The site on this acyl carrier protein posed a problem of polar chemistry. Its largely helical surface mixed aspartates, lysines and neutral polar residues with only a few small hydrophobic side chains. Any binder had to compensate the polar groups it stripped of water while finding enough nonpolar surface to rest on.

The target, from Actinomycetes: MKAIDLDSLIEILIEHGERDEDMDDELTAEQRDVPLADLGFDSLGVFNATVRISEQYGVEIPYDDVVQAKTLDDIVTVVNKTLATQGN

The starting binder, a nanobody (VHH): QVQLVQSGGGLVQAGGSLRLSCAASVRVDSINMIGWYRQAPGKQRELVADILSSGSTLYADSGKGRFTISRDNAKNTVYLQMNRLKPEDTAVYYCHAFLTTDEPEGAWGQGTQVTVSS

All structures and binding outcomes here came from computation, and none was measured. Numbering runs sequentially along each chain, without an antibody scheme. Every substitution was made in the binder, on the best design so far, and was judged against that design.

At the start, the binder's CDR2 lay along target D65, Q68, K70, D74 and T77, while CDR1 and CDR3 met the helix bearing target T77, N80 and K81. Binder D50 formed a salt bridge with that lysine, and framework Y37 hydrogen-bonded to it.

Design 1 was T101D, at a CDR3 threonine with no lasting target contact. The predicted binding was about equivalent, and the starting design was retained. The aspartate found no partner either, which probably made its charge unimportant.

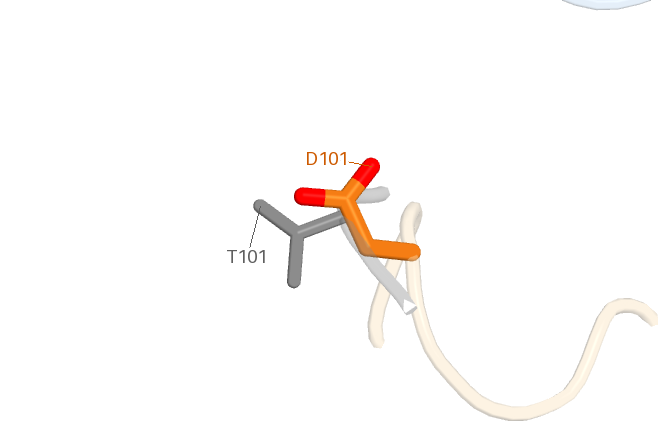
T101D, with no target residue near enough to draw; close-ups show the old side chain in gray, the new one in orange and target residues in blue. The close-ups each come from a single predicted structure, whose polar contacts are dashed; a bond that most other predictions lack is treated as absent in the text.

Design 2, S56D, replaced a CDR2 serine that lay against target Q68 and hydrogen-bonded to its backbone and to target K70. The modelled complex seemed far more loosely bound, and the substitution was dropped. No reliable pose emerged. Aspartate lacks serine's hydroxyl donor and may have been repelled by nearby target D74.

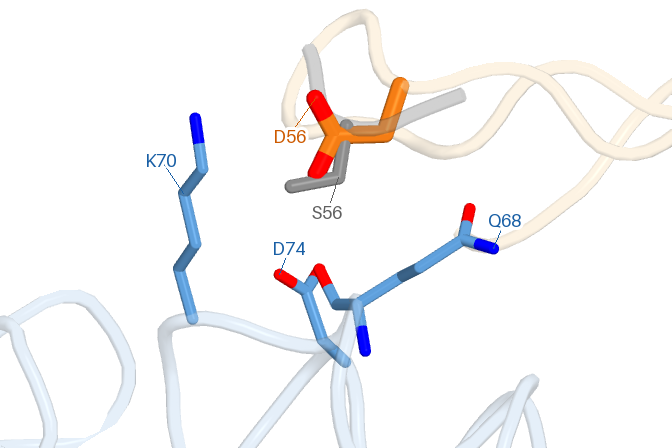
S56D with target Q68, K70 and D74.

Design 3, M33L, changed a CDR1 methionine resting on target T77 and K81. The expected result was an improvement in binding, making this the best design so far. Leucine stayed on target K81, while binder L52 reached target Q68 and V78, although binder N32 and Y37 lost hydrogen bonds. The shorter side chain may have let CDR2 settle closer.

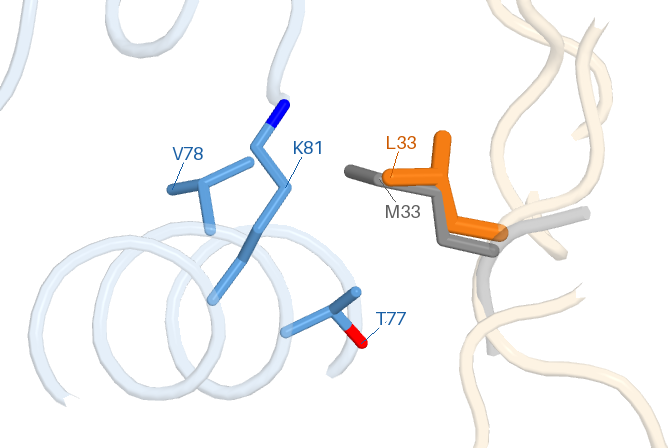
M33L with target T77, V78 and K81.

Design 4 combined L33D/L58I, at leucines that touched target K81 and, in CDR2, target D64 and Q68, respectively. The pair yielded a much looser predicted binder and was discarded. The new aspartate formed a salt bridge with target K81 and the isoleucine met target D65 and Q68, but the pose shifted. Burying a charge may have cost more than the bridge repaid, though the two effects were not separated.

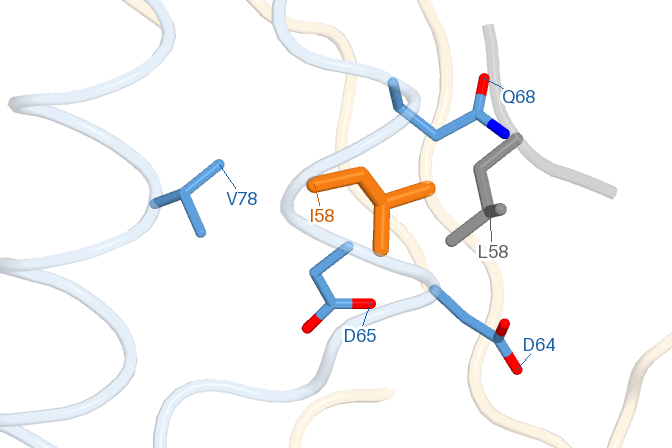
L58I with target D64, D65, Q68 and V78.

Design 5, F98Y, added a hydroxyl to the CDR3 ring lying on target N80, K81 and A84. The complex seemed much less tightly bound in the prediction, so phenylalanine stayed. Tyrosine only grazed target T77, N80 and K81, suggesting that the hydroxyl kept the ring from seating.

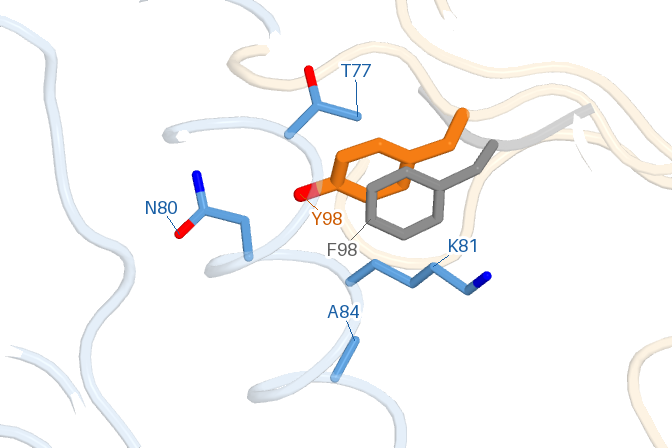
F98Y with target T77, N80, K81 and A84.

Design 6, L52Y, altered the CDR2 leucine nestled among target Q68, D74, T77 and V78. A large loss of binding was predicted, and leucine was kept. The binder could not be placed with confidence, plausibly because this central position had no room for an aromatic ring.

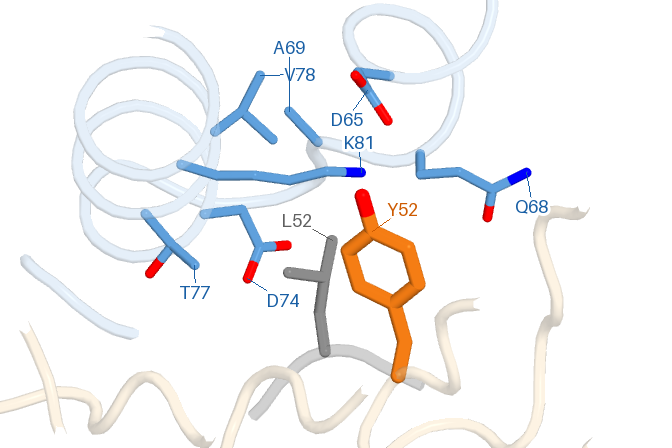
L52Y with target Q68, D74, T77, V78 and their neighbors.

Design 7 was D50Y/L58F in CDR2, where the aspartate hydrogen-bonded to target Q68 and the leucine touched target D64 and Q68. It gave a looser modelled binder and was set aside. Tyrosine hydrogen-bonded to target D65 and phenylalanine kept the leucine's partners, but binder S56 lost its hold on target Q68. Either ring, or both, may have crowded the loop.

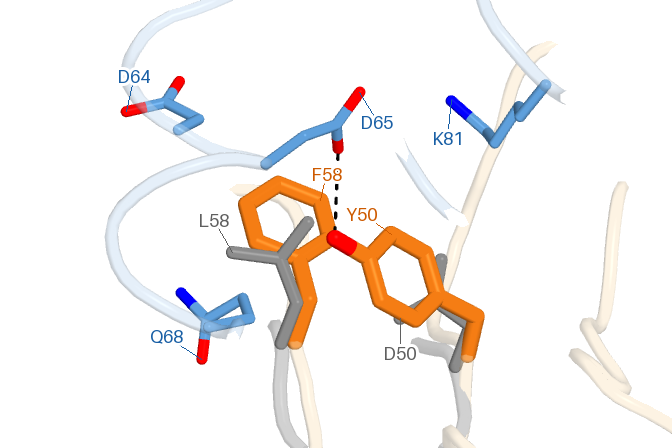
D50Y/L58F with target D64, D65, Q68 and K81.

Design 8, S53R/L58I, changed a CDR2 serine that only brushed target D73 and D74, along with the leucine on target D64 and Q68. The modelled complex seemed more tightly bound, and both substitutions were carried forward. Arginine formed a salt bridge with target D33 despite the like charge of target R32 nearby, and isoleucine lay on target D65 and Q68. Binder N32 also gained a hydrogen bond to target D73. A positive charge plausibly suited this acidic patch, but the gain belonged to the pair.

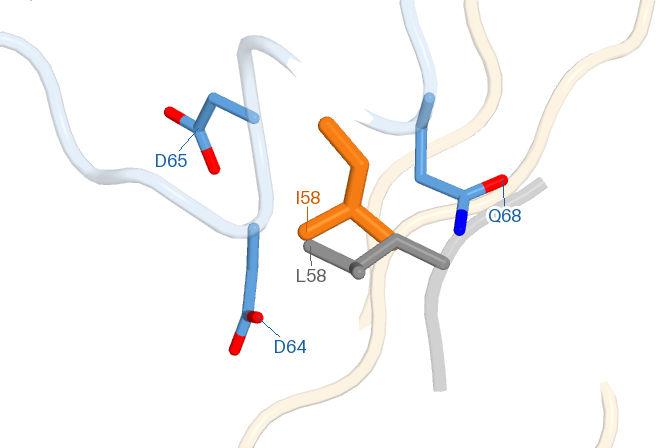
L58I with target D64, D65 and Q68.

Design 9, S54T, added a methyl to a CDR2 serine that hydrogen-bonded to target D74 through both side chain and backbone. Binding was expected to fall sharply, so serine remained. Threonine still hydrogen-bonded to target D74 and pressed against it, but the backbone bond was gone. The methyl may have distorted a close fit around the carboxylate.

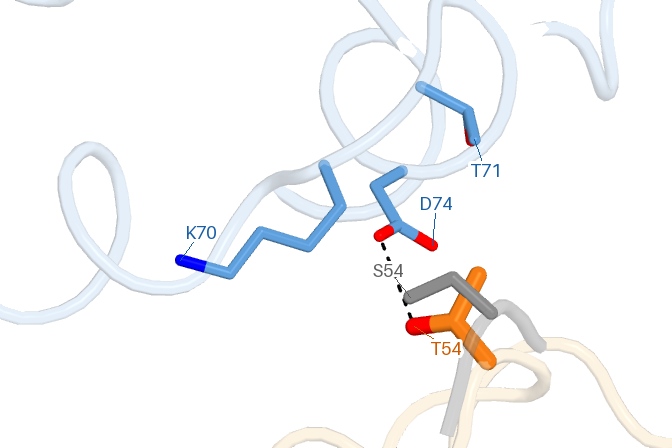
S54T with target K70, T71 and D74.

Design 10 was L33I/F98G, at the leucine on target T77 and the ring on target N80, K81 and A84. It yielded a looser predicted binder and was not kept. Isoleucine still touched target T77, whereas glycine made no stable contact. Losing the ring's surface was a likely cause, although neither substitution was tested alone.

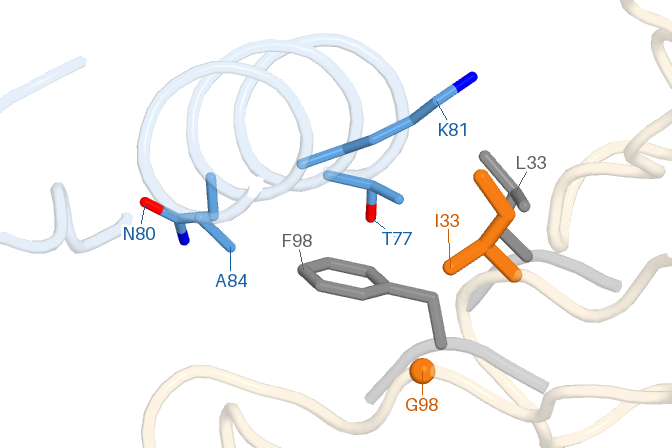
L33I/F98G with target T77, N80, K81 and A84.

Design 11, R53H, replaced the arginine that bridged to target D33 beside target R32. The computed complex seemed more loosely bound, and arginine stayed. Histidine scarcely reached target D33, D73 or D74. It is shorter and mostly neutral, so the result suggested that arginine's reach and charge mattered.

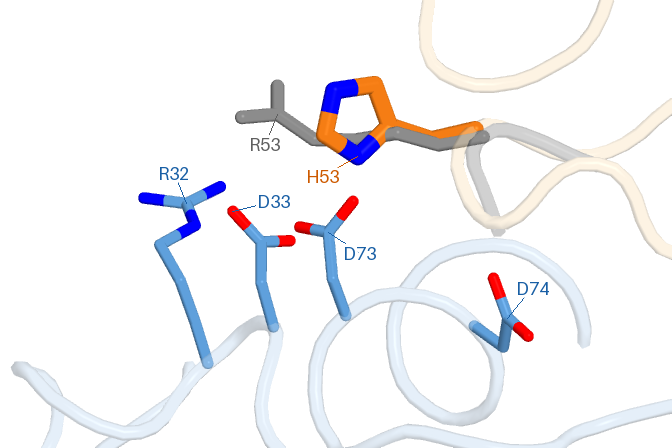
R53H with target R32, D33, D73 and D74.

Design 12, I58N, put an amide in place of the isoleucine on target D65 and Q68. A loss of binding was predicted, and the substitution was rejected. Asparagine touched only target Q68, probably offering too little nonpolar surface for the carbon portions of these target side chains.

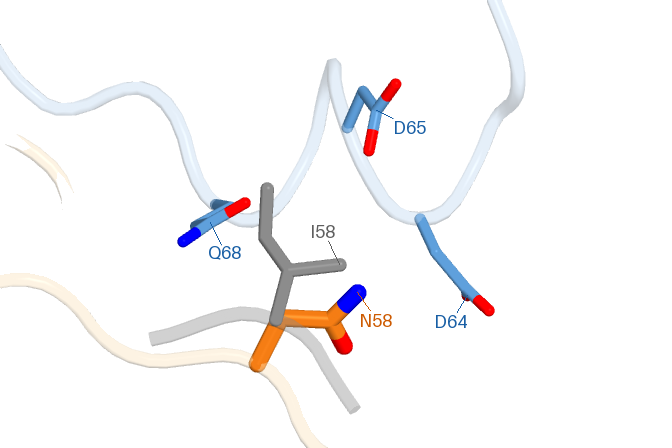
I58N with target D64, D65 and Q68.

Design 13, S56N, changed the serine that rested on target Q68 and hydrogen-bonded to its backbone. It produced a weaker binder in the model and was dropped. Asparagine preserved those interactions, but binder L52 left target V78 and binder S54 lost its backbone bond to target D74. The larger side chain may have nudged the loop.

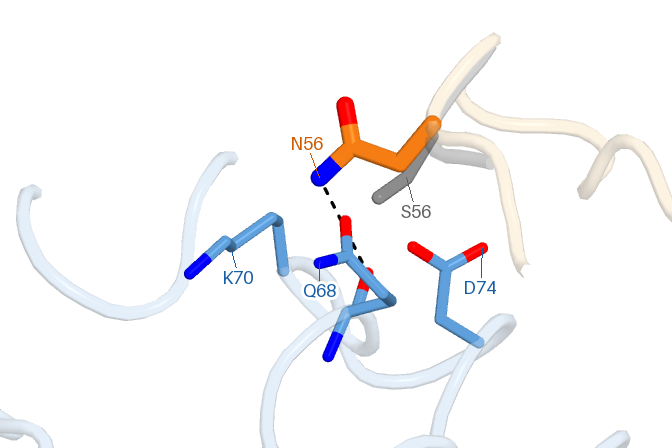
S56N with target Q68, K70 and D74.

Design 14, G106D, altered a CDR3 glycine that had no persistent contact with the target. The predicted complex seemed more tightly bound and became the best design so far. Aspartate made no stable contact either, but binder T100 gained a hydrogen bond to target N80 and binder P104 reached target A3. Replacing a flexible glycine may have steadied the loop in a useful shape.

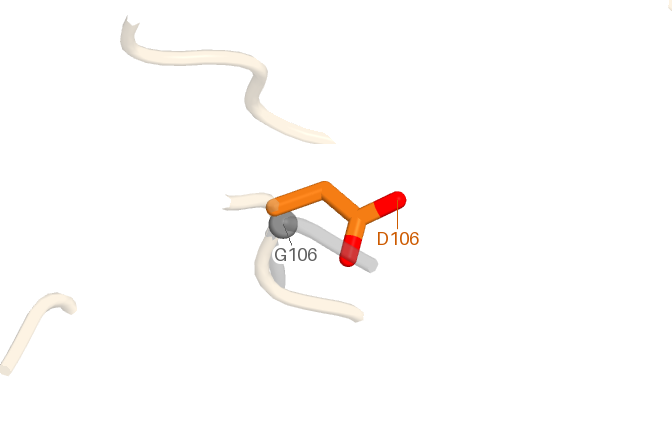
G106D, with no target residue near enough to draw.

Design 15, L33Y, enlarged the leucine lying on target T77 and K81. The expected result was a large loss of binding, so leucine was retained. Tyrosine touched the same residues, but binder F98 came off target K81 and binder T100 off target T77. Its bulk probably displaced CDR3.

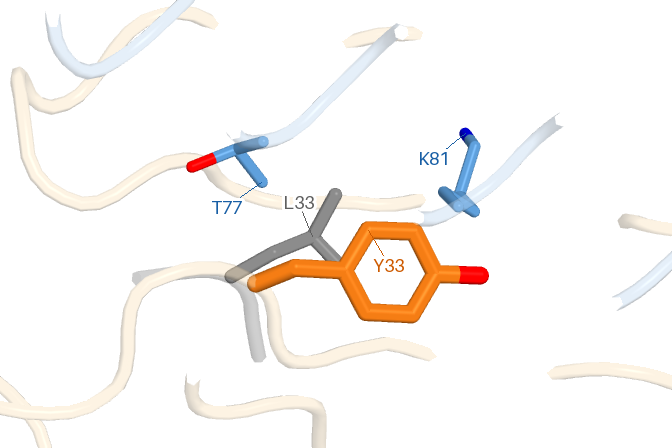
L33Y with target T77 and K81.

Design 16 paired S56Q/F98E, at the serine bonded to the backbone of target Q68 and the ring on target N80 and K81. It yielded a far looser predicted binder and was discarded. The pose moved, with glutamine bonding to the backbone of target D65 instead and glutamate finding no steady partner. Both positions had already seemed sensitive, and either substitution could have been responsible.

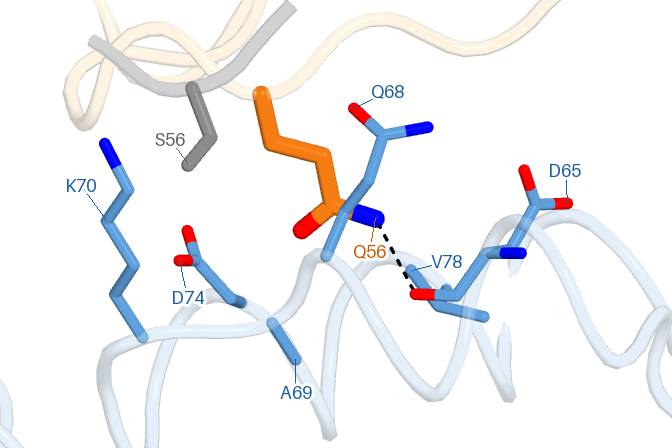
S56Q with target D65, Q68, K70, D74 and their neighbors.

Design 17, E103D, shortened a CDR3 glutamate that made no lasting target contact. The modelled complex seemed about as tightly bound, and the best design so far stood. Aspartate also remained free of the target and kept the same charge, so presumably little changed.

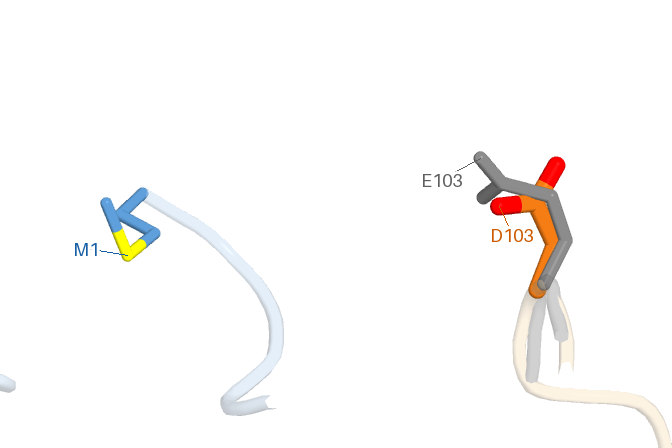
E103D with target M1.

Design 18, T100F, replaced the CDR3 threonine that touched target T77 and hydrogen-bonded to target N80. Binding was predicted to weaken, and threonine stayed. The ring spread over target V76, T77 and N80, but the added surface apparently did not make up for the lost hydrogen bond.

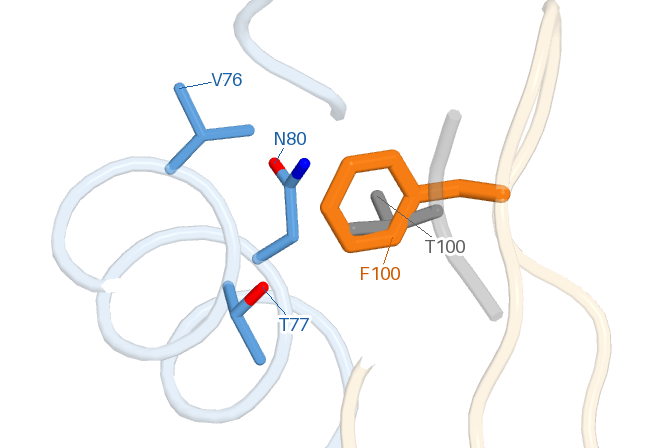
T100F with target V76, T77 and N80.

Design 19, T57R, changed a CDR2 threonine that only skimmed target Q68. It yielded roughly equivalent predicted binding and was not adopted. Arginine was just as marginal to the interface, so its charge probably had no useful partner.

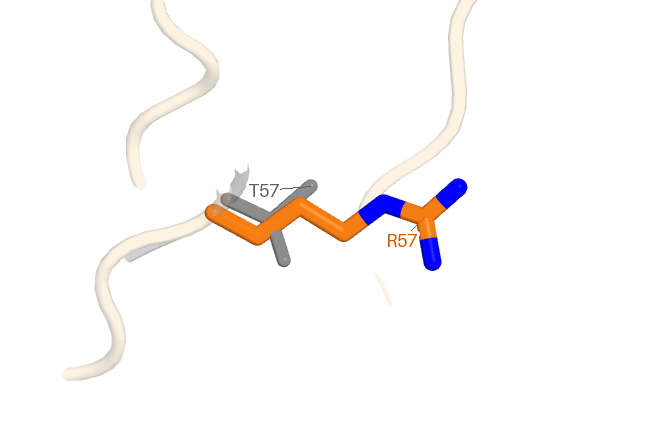
T57R, with no target residue near enough to draw.

The best design overall was design 14, which carried M33L/S53R/L58I/G106D. It had a confidently modelled interface and was predicted to bind far better than the start.

Its sequence: QVQLVQSGGGLVQAGGSLRLSCAASVRVDSINLIGWYRQAPGKQRELVADILRSGSTIYADSGKGRFTISRDNAKNTVYLQMNRLKPEDTAVYYCHAFLTTDEPEDAWGQGTQVTVSS

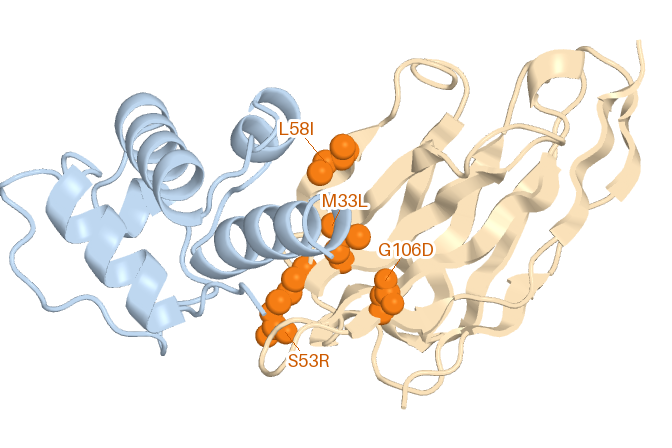
The final complex, with the target in pale blue, the binder in pale orange and the side chains that differ from the start as orange spheres.

The predictions favored compact aliphatic side chains on the target's limited nonpolar surface: binder L33 on target T77 and K81, L52 on target D74, T77 and V78, and I58 on target D65 and Q68. Binder F98 supplied a plain aromatic ring against target N80 and K81. Around these, the models favored small hydrogen-bonding residues, with binder S54 at target D74, S56 at the backbone of target Q68 and T100 at target N80. Binder R53 and D50 provided salt bridges to target D33 and K81, respectively, and aspartate was preferred to glycine at binder position 106, apparently indirectly.

The predictions argued against tyrosine at binder positions 33, 52 and 98, anything larger than serine at 54 or 56, histidine at 53, asparagine at 58 and phenylalanine at 100. Charges introduced at binder positions 57 and 101, with no partner in reach, brought no predicted benefit.